Fitting a helical minibinder to a nucleoside 2-deoxyribosyltransferase

A surface that mixes charged side chains with exposed leucines and prolines poses a chemical problem. A binder must cover the nonpolar patches while giving the polar groups partners to replace the water they lose. The site considered here, on a bacterial nucleoside 2-deoxyribosyltransferase, is such a surface. All structures and binding effects described below are computed, and none is measured.

The target sequence is: MKLYLGGPMFDLPNVRYNLALAAKIRALGYDVYCPNENASINDKSRTDITGERIYQADIDELMTANIFLCQLSEDSGTAWEAGYMDCLARHVDPARYLGVIGLATDIRLSTLPDPAKADVDNQSWALNAFVVGGIKTSLGLYTSEEALLDRLAGLLRGAGHPY

The starting binder sequence is: SKYLEVYQAHKKMLEANLRSYKEFLEFLKEELKENPEEAKEIIEAIIETREIIRLYKEKIREVSKMVEKYEKLDAQ

The predicted pose of the binder on its target:
């Protein structure tokens, strides 16, 4: 089972956080593509790294993965990759592509829920409702690392539903 | 009550994330020891992670007030 670890690559705690998160996901038994580990697009001494090169490298890896992990933020690149995997999973090859799983932990986006309103968990995070809706109807949206890792462990066991 | 349950669940979620970021902070401290050539970048990550932890603690304090409020109302 191969997972593409999505999310912002170049913000300092996200870079290091992604490496730590990838290690935890590998410990479950996943093969993990982490873009922060790709030397062909992250070598600081290279002057030929372009948007086209980054795009092609990341899409090639995404198409070899079964799952896209979407770390939800305001990053449009991550949302693009989520949409790409969503289309692969729903319409191109559902037997190969399982879909998009989400993690929402950016505390700067957290808001106090209003229990009088529907969809309380959407309200707890200032996130794009369309992207949230796509992820919730794919493999699910998780608001803690612990819940995410439990779901990913369950997908390996082939349980077919969350723990 | 529904209100109490919602705030309790939100608090549990924030506490789980606080634990994860505290673990990550310890991971960064070990990275600093093992990779002194990257010390500037790792120290910057430590500073940002401490700010994230402070924000989680602040949010937990806010939701804890709502939990306390509805515990008192439910007890009446």
């Amino acid at each position: 089972m191969k997972l593409y670890l999505g999310g912002p690559m170049f913000d300092l705690p996200n870079v290091r956080y992604n490496l730590a998160l990838a290690a935890k996901i590998r410990a479950l038994g996943y093969d993990v593509y982490c873009p922060n580990e790709n030397a062909s697009i992250n070598d600081k001494s290279r002057t030929d790294i372009t948007g086209e090169r980054i795009y092609q490298a990341d899409i090639d890896e995404l198409m070899t993965a079964n799952i896209f992990l979407c770390q939800l933020s305001e990053d449009s690149g991550t949302a693009w990759e989520a949409g790409y995997m969503d289309c692969l999973a729903r319409h191109v090859d559902p037997a190969r592509y399982l879909g998009v799983i989400g993690l929402a932990t950016d505390i700067r986006l957290s808001t106090l829920p209003d229990p009088a309103k529907a969809d309380v968990d959407n309200q707890s995070w200032a996130l794009n409702a369309f992207v949230v809706g796509g992820i919730k109807t794919s493999l699910g949206l998780y608001t803690s690392e612990e819940a995410l890792l439990d779901r990913l462990a369950g997908l390996l066991r082939g349980a077919g539903h969350p723990y | 009550s529904k209100y109490l349950e919602v705030y309790q669940a939100h608090k549990k979620m924030l506490e789980a994330n606080l634990r994860s970021y505290k673990e990550f902070l310890e991971f960064l401290k070990e990275e600093l020891k093992e990779n002194p050539e990257e010390a500037k970048e790792i120290i910057e990550a430590i500073i940002e992670t401490r700010e994230i932890i402070r924000l989680y603690k602040e949010k937990i304090r806010e939701v804890s007030k709502m939990v306390e409020k509805y515990e008192k109302l439910d007890a009446q």

The binder has 76 residues and presents two helices. The first runs from the target's loop around Pro113 and Pro115, past Thr143, to the target helix bearing Arg16 and Ala20. The second returns past the target's Pro13, Ile107 and Leu112. Each design edits the best binder so far, called the reference, and is compared with it.

The first design carries E23D and is predicted to bind the target about as well as the reference. In the binder's first helix, Glu23 forms a salt bridge with the target's Lys24 but also lies near the like charge of its Glu145. The shorter aspartate keeps neither contact. An attraction and a repulsion may be disappearing together, and the edit is not kept.

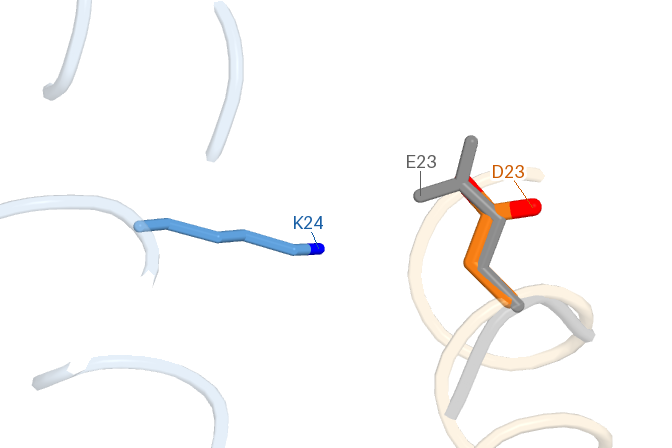
The E23D edit near the target's Lys24, with the old side chain in gray, the new one in orange and the target in blue. Each close-up shows one of several predicted models, with close polar atoms joined by dashes; the discussion ignores those that don't recur across predictions.

Modelling places K59I, in the second helix, below the reference. The binder's Lys59 lies against the target's Ile107 and hydrogen-bonds to the backbone of Ser110. Isoleucine preserves the nonpolar contact but cannot make that bond, and the binder's Val63 also leaves the target's Leu112. Despite new contacts from the first helix, the result suggests that this position benefits from a polar group.

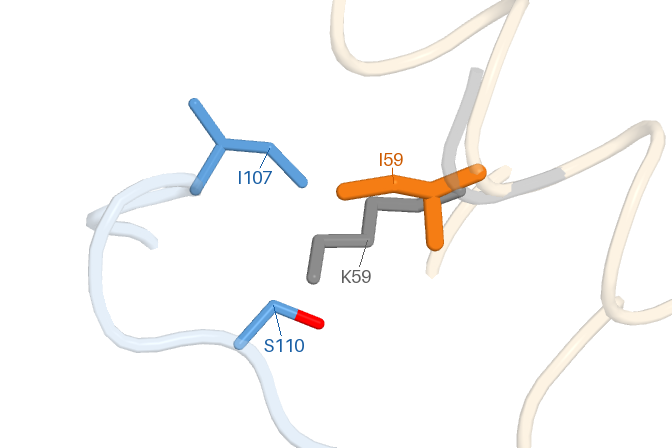
The K59I edit with the target's Ile107 and Ser110.

Taken together, Y3R, A16L and L28F appear strongly unfavorable to predicted binding. These first-helix positions change little locally: Arg3 still meets the target's Pro115, Leu16 only grazes Ser144 and Glu146, and Phe28 still lies against Arg16. Elsewhere, the binder's Asn17 loses the target's Thr105, and its Phe24 loses Arg16. The larger side chains may unsettle the helix's fit, but no single edit can be blamed.

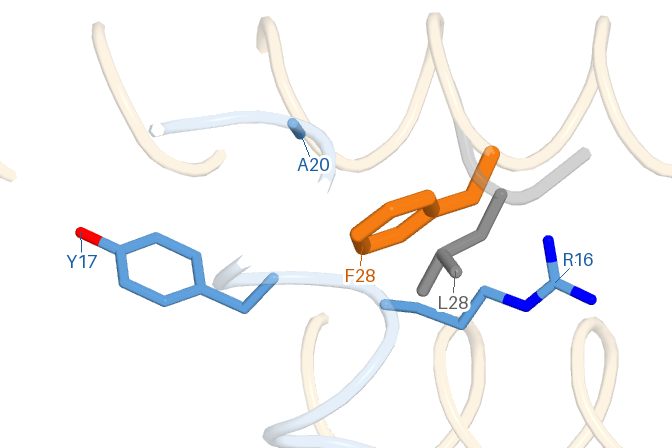
The L28F edit with the target's Arg16, Tyr17 and Ala20.

The design with Y7F, E23Q and I42T is predicted to be a worse binder than the reference. Phe7 keeps the tyrosine's contacts with the target's Leu112, Pro113 and Pro115, while Gln23 gives up the salt bridge to Lys24. In the second helix, Thr42 replaces nonpolar contact with the target's Arg16 by a hydrogen bond. That may be a poor exchange where water competes for such bonds, although the edits cannot be separated.

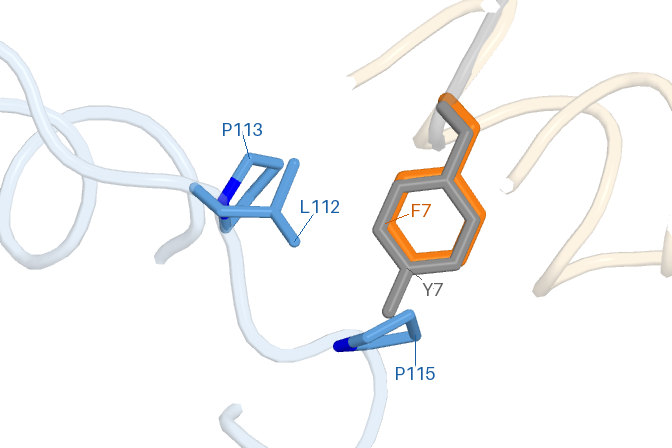
The Y7F edit with the target's Leu112, Pro113 and Pro115.

For Y3W, the prediction is level with the reference. Near the start of the binder, Tyr3 touches the target's Pro115, and the larger tryptophan also reaches Pro113 and Asp114. However, the binder's Val6 and Tyr7 lose Pro115, and its Lys59 loses the bond to Ser110. Other contacts form, including some from the binder's His10 to the target's Ser124, so gains and losses may balance.

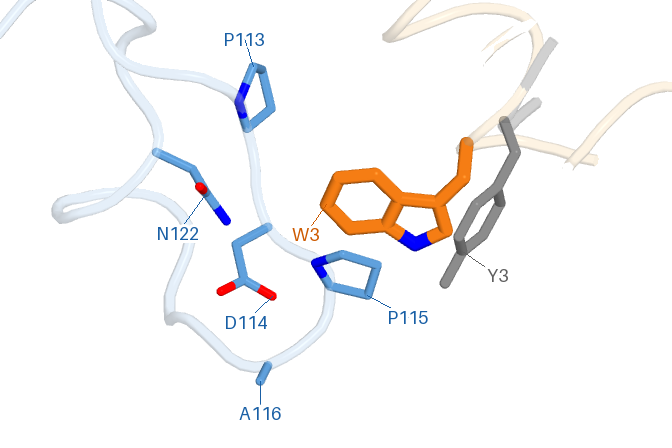
The Y3W edit with the target's Pro113, Asp114, Pro115, Ala116 and Asn122.

At the same position, Y3K seems inconsequential for predicted binding. Lysine lies against the target's Pro115 as tyrosine does, presumably using its methylene groups. An aromatic ring therefore appears optional here, and the starting binder remains the reference.

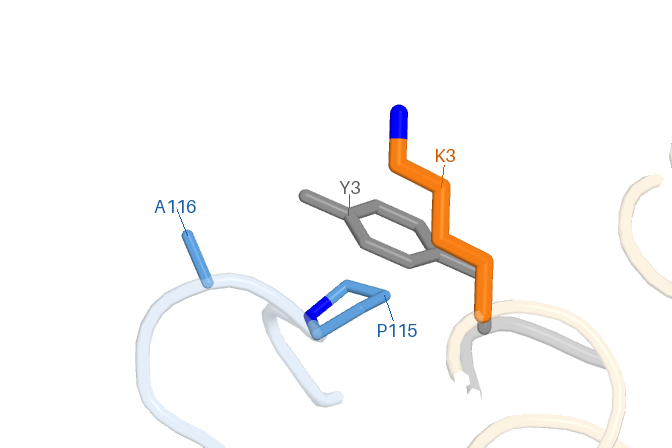
The Y3K edit with the target's Pro115 and Ala116.

The F27W design is predicted to bind better than the reference. Late in the binder's first helix, Phe27 covers the target's Ala20. Tryptophan retains that contact and extends to Arg16. An indole offers a broad face to both the hydrocarbon stem and the flat charged end of an arginine, which plausibly explains the gain. This design becomes the reference.

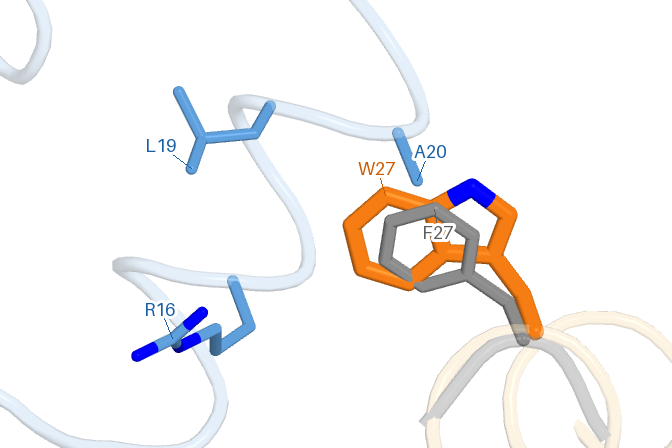
The F27W edit with the target's Arg16, Leu19 and Ala20.

Computation ranks N17D below the reference. Midway along the first helix, the binder's Asn17 touches the target's Thr105 and Ser144 and hydrogen-bonds to the backbone of Thr143. Aspartate retains only the Thr105 contact. The two side chains have nearly the same shape, but aspartate cannot donate a hydrogen bond to a backbone carbonyl, and its charge is costly to bury. The amide is probably what matters.

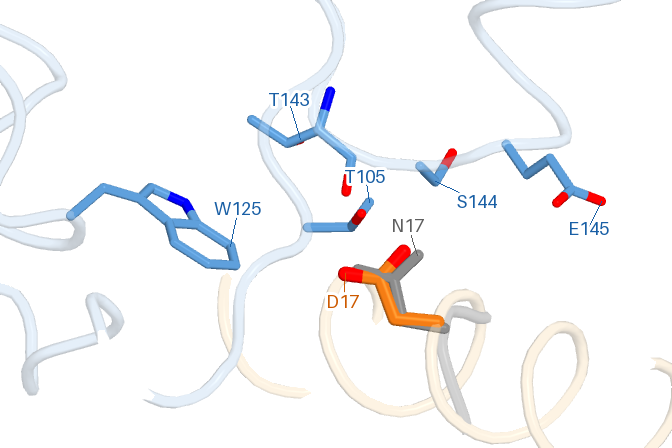
The N17D edit with the target's Thr105, Trp125, Thr143, Ser144 and Glu145.

The combination of H10A, E31R and E41R is expected to be very unfavorable to binding. Alanine loses most of the contact that the binder's His10 makes with the target's Pro113. The binder's Glu31 and Glu41, one on each helix, form salt bridges with the target's Arg16, and neither survives the charge reversal. The binder's Trp27 loses Arg16 as well. Repulsion between arginines is a likely contributor, though its share is unknown.

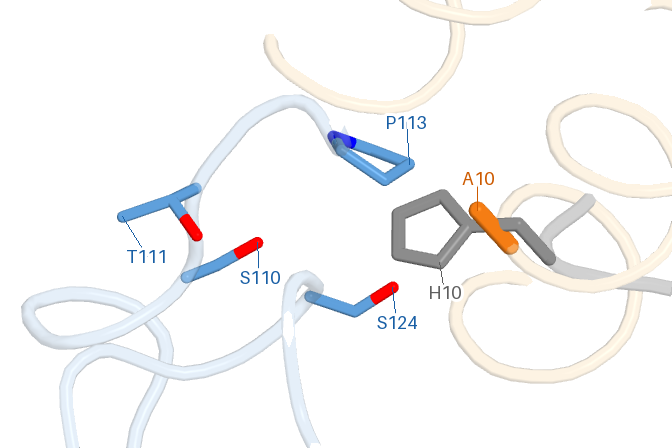
The H10A edit with the target's Ser110, Thr111, Pro113 and Ser124.

With F24Y, predicted binding is about equal to that of the reference. The binder's Phe24, in the first helix, sits among the target's Pro13, Arg16, Tyr17 and Ala20. Tyrosine gives up Pro13 but keeps the others and adds a hydrogen bond to the backbone of Tyr17. The binder's Trp27 meanwhile shifts from Arg16 to Leu19. The site seems to accommodate the hydroxyl without net benefit, and phenylalanine stays.

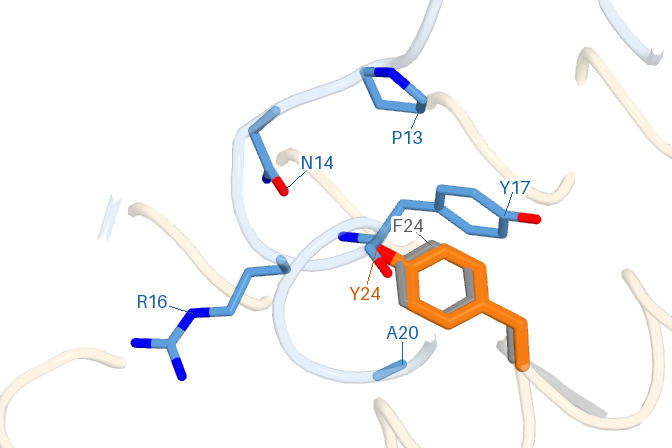
The F24Y edit with the target's Pro13, Asn14, Arg16, Tyr17 and Ala20.

A design combining Y7F, I42L and Y56F is ranked level with the reference in the calculations. Phe7 lies along the target's Leu112, Pro113 and Pro115, and Leu42 preserves nonpolar contact with Arg16. In the second helix, Phe56 keeps the target's Ile107 but loses the hydrogen bond to the Thr105 backbone. Both hydroxyls appear dispensable in this combination. This also hints that Y7F is not the cause of the predicted loss when it accompanies E23Q and I42T.

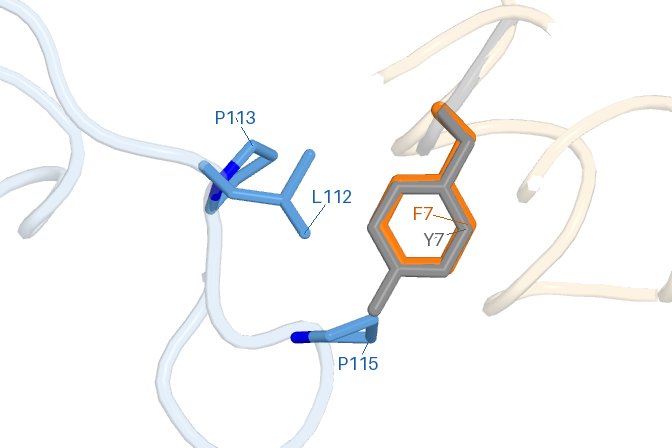
The Y7F edit with the target's Leu112, Pro113 and Pro115.

It seems that M66V makes little difference to predicted binding. Far along the binder's second helix, methionine only brushes the target's Leu112 in the reference, and valine does the same. With so little contact at stake, a smaller side chain probably has little to lose.

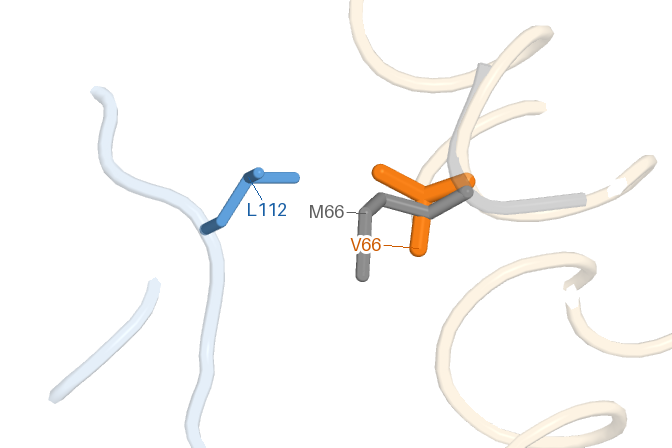
The M66V edit with the target's Leu112.

The Y21M design is modelled as being about as good a binder as the reference. Tyr21, in the binder's first helix, rests against the target's Tyr17, and methionine takes over that contact. A flexible nonpolar chain apparently serves as well as a ring here. The reference is unchanged.

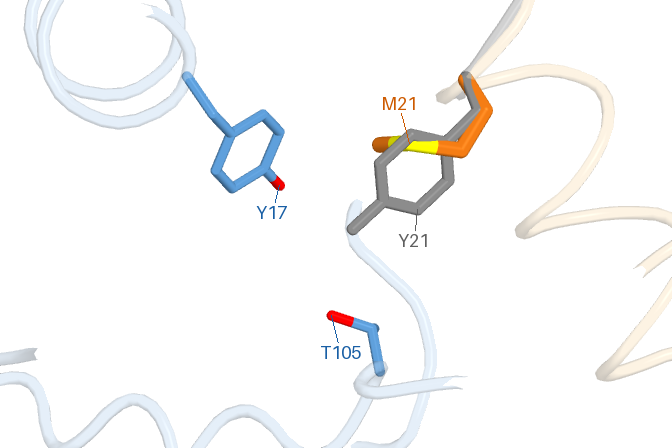
The Y21M edit with the target's Tyr17 and Thr105.

The prediction for F24M falls far below the reference. Methionine still touches the target's Arg16 and Tyr17 but misses Pro13 and Ala20. Since tyrosine also gives up Pro13 without a predicted penalty, that loss alone is an unlikely cause. More probably the site needs a broad, rigid ring that spans the surface from Arg16 to Ala20.

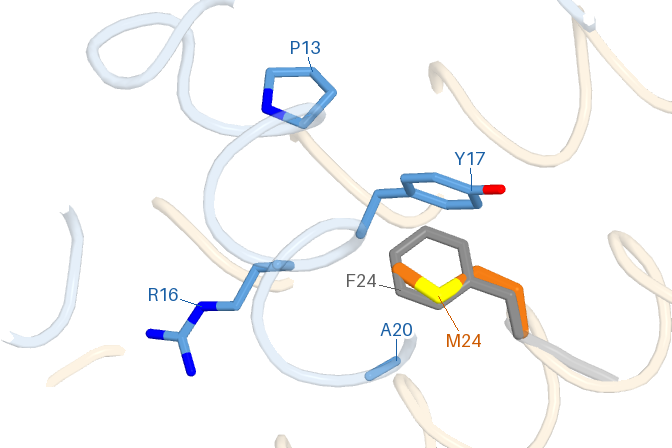
The F24M edit with the target's Pro13, Arg16, Tyr17 and Ala20.

Placed in the reference together, A16E, F24D and A45S appear highly unfavorable to computed binding. The binder's Glu16 hydrogen-bonds to the target's Ser144 but brings negative charge near Glu146. Asp24 abandons all the ring's contacts and pairs with the target's Lys24, close to Glu145, while the binder's Glu23 loses its own bridge to that lysine. In the second helix, Ser45 touches the target's Arg16 where alanine touched Pro13. Losing the ring could explain much of this, as F24M suggests, but the edits are not isolated.

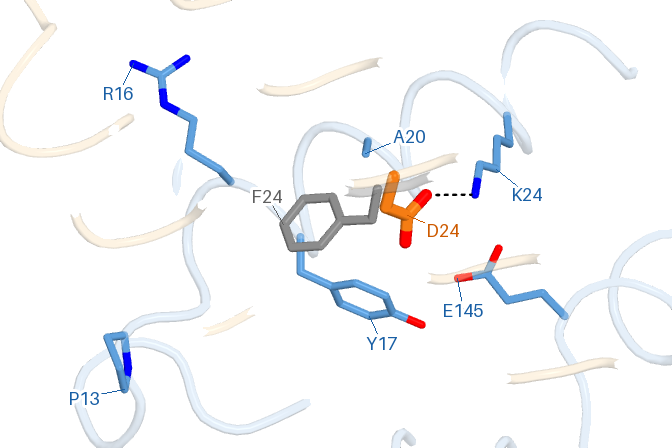
The F24D edit with the target's Pro13, Arg16, Tyr17, Ala20, Lys24 and Glu145.

The E58K design is expected to bind about as well as the reference. At this position in the second helix, neither glutamate nor lysine makes a lasting contact with the target. The charge reversal is probably tolerated because it has no partner across the interface, and it is not kept.

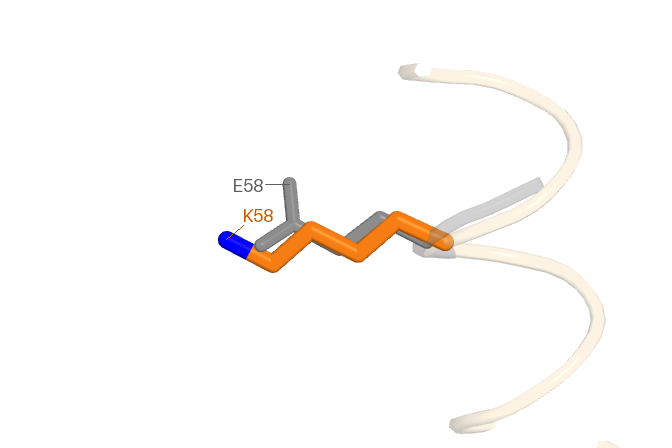
The E58K edit, with no target residue close enough to be drawn.

Modelling puts K59N above the reference. Lysine touches the target's Ile107 and bonds to the Ser110 backbone, whereas the shorter asparagine settles against Ser110 and hydrogen-bonds to it. The binder's His10 also gains bonds to the backbone of Ser110 and Thr111, although some contacts elsewhere lapse. A compact polar group may let both helices engage this loop, which isoleucine could not support with a hydrogen bond. This design becomes the reference.

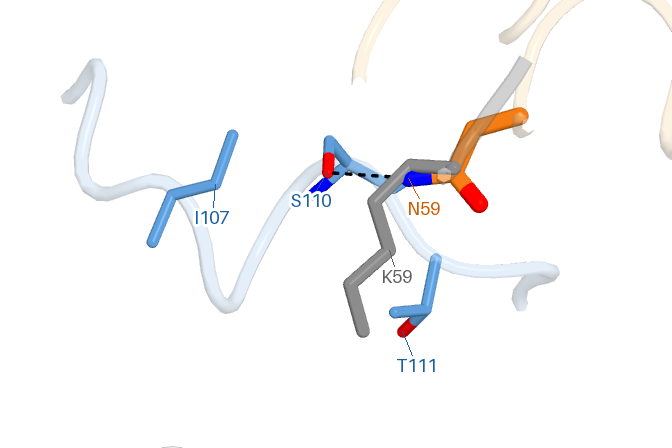
The K59N edit with the target's Ile107, Ser110 and Thr111.

As a group, E31D, I52L and E62K seem favorable to predicted binding. Asp31 preserves the salt bridge with the target's Arg16 and also lies snugly against it. In the second helix, Leu52 and Lys62 turn marginal contacts with the target's Ile107 and Leu112, respectively, into firm ones. Closer packing may account for the gain, but no one edit can take the credit. All three are carried forward.

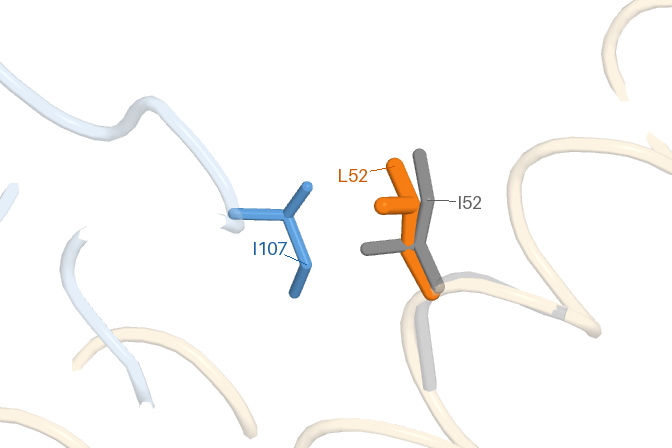
The I52L edit with the target's Ile107.

This design is the best overall. It carries F27W, E31D, I52L, K59N and E62K, its modelled interface is a confident one, and it is predicted to bind far better than the starting binder.

Its sequence is: SKYLEVYQAHKKMLEANLRSYKEFLEWLKEDLKENPEEAKEIIEAIIETRELIRLYKENIRKVSKMVEKYEKLDAQ

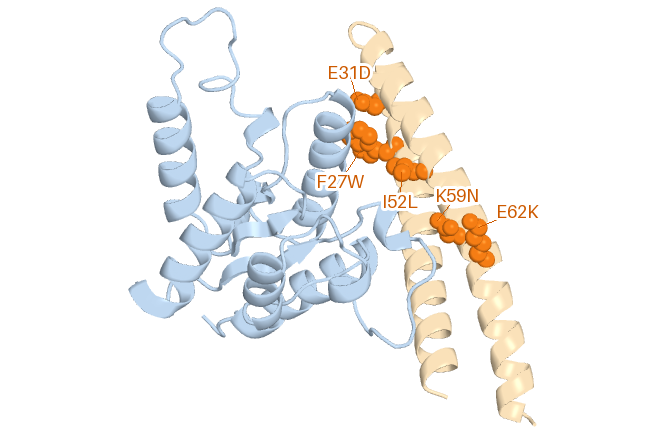
The final complex, with the target in pale blue, the binder in pale orange and the side chains that differ from the start as orange spheres.

Against the target helix bearing Arg16 and Ala20, the predictions favor aromatic rings: phenylalanine or tyrosine at binder position 24, and tryptophan at 27. Acidic residues at binder positions 31 and 38 complement the arginine's charge. In the target's loops, the predictions favor neutral hydrogen-bonding groups, with the binder's Asn17 meeting the Thr143 backbone and its Asn59 and His10 meeting Ser110. Nonpolar surface from binder positions 6, 7, 52, 55, 56 and 63 and the stem of Lys62 covers the target's Ile107, Leu112, Pro113 and Pro115. Binder positions 3, 21, 23, 58 and 66 tolerate the single edits tried.

The predictions argue against removing the ring at binder position 24, putting aspartate at 17 or putting isoleucine at 59. Less directly, since the evidence comes from combined edits, they also argue against positive charge beside the target's Arg16 and added negative charge near its Glu145 and Glu146.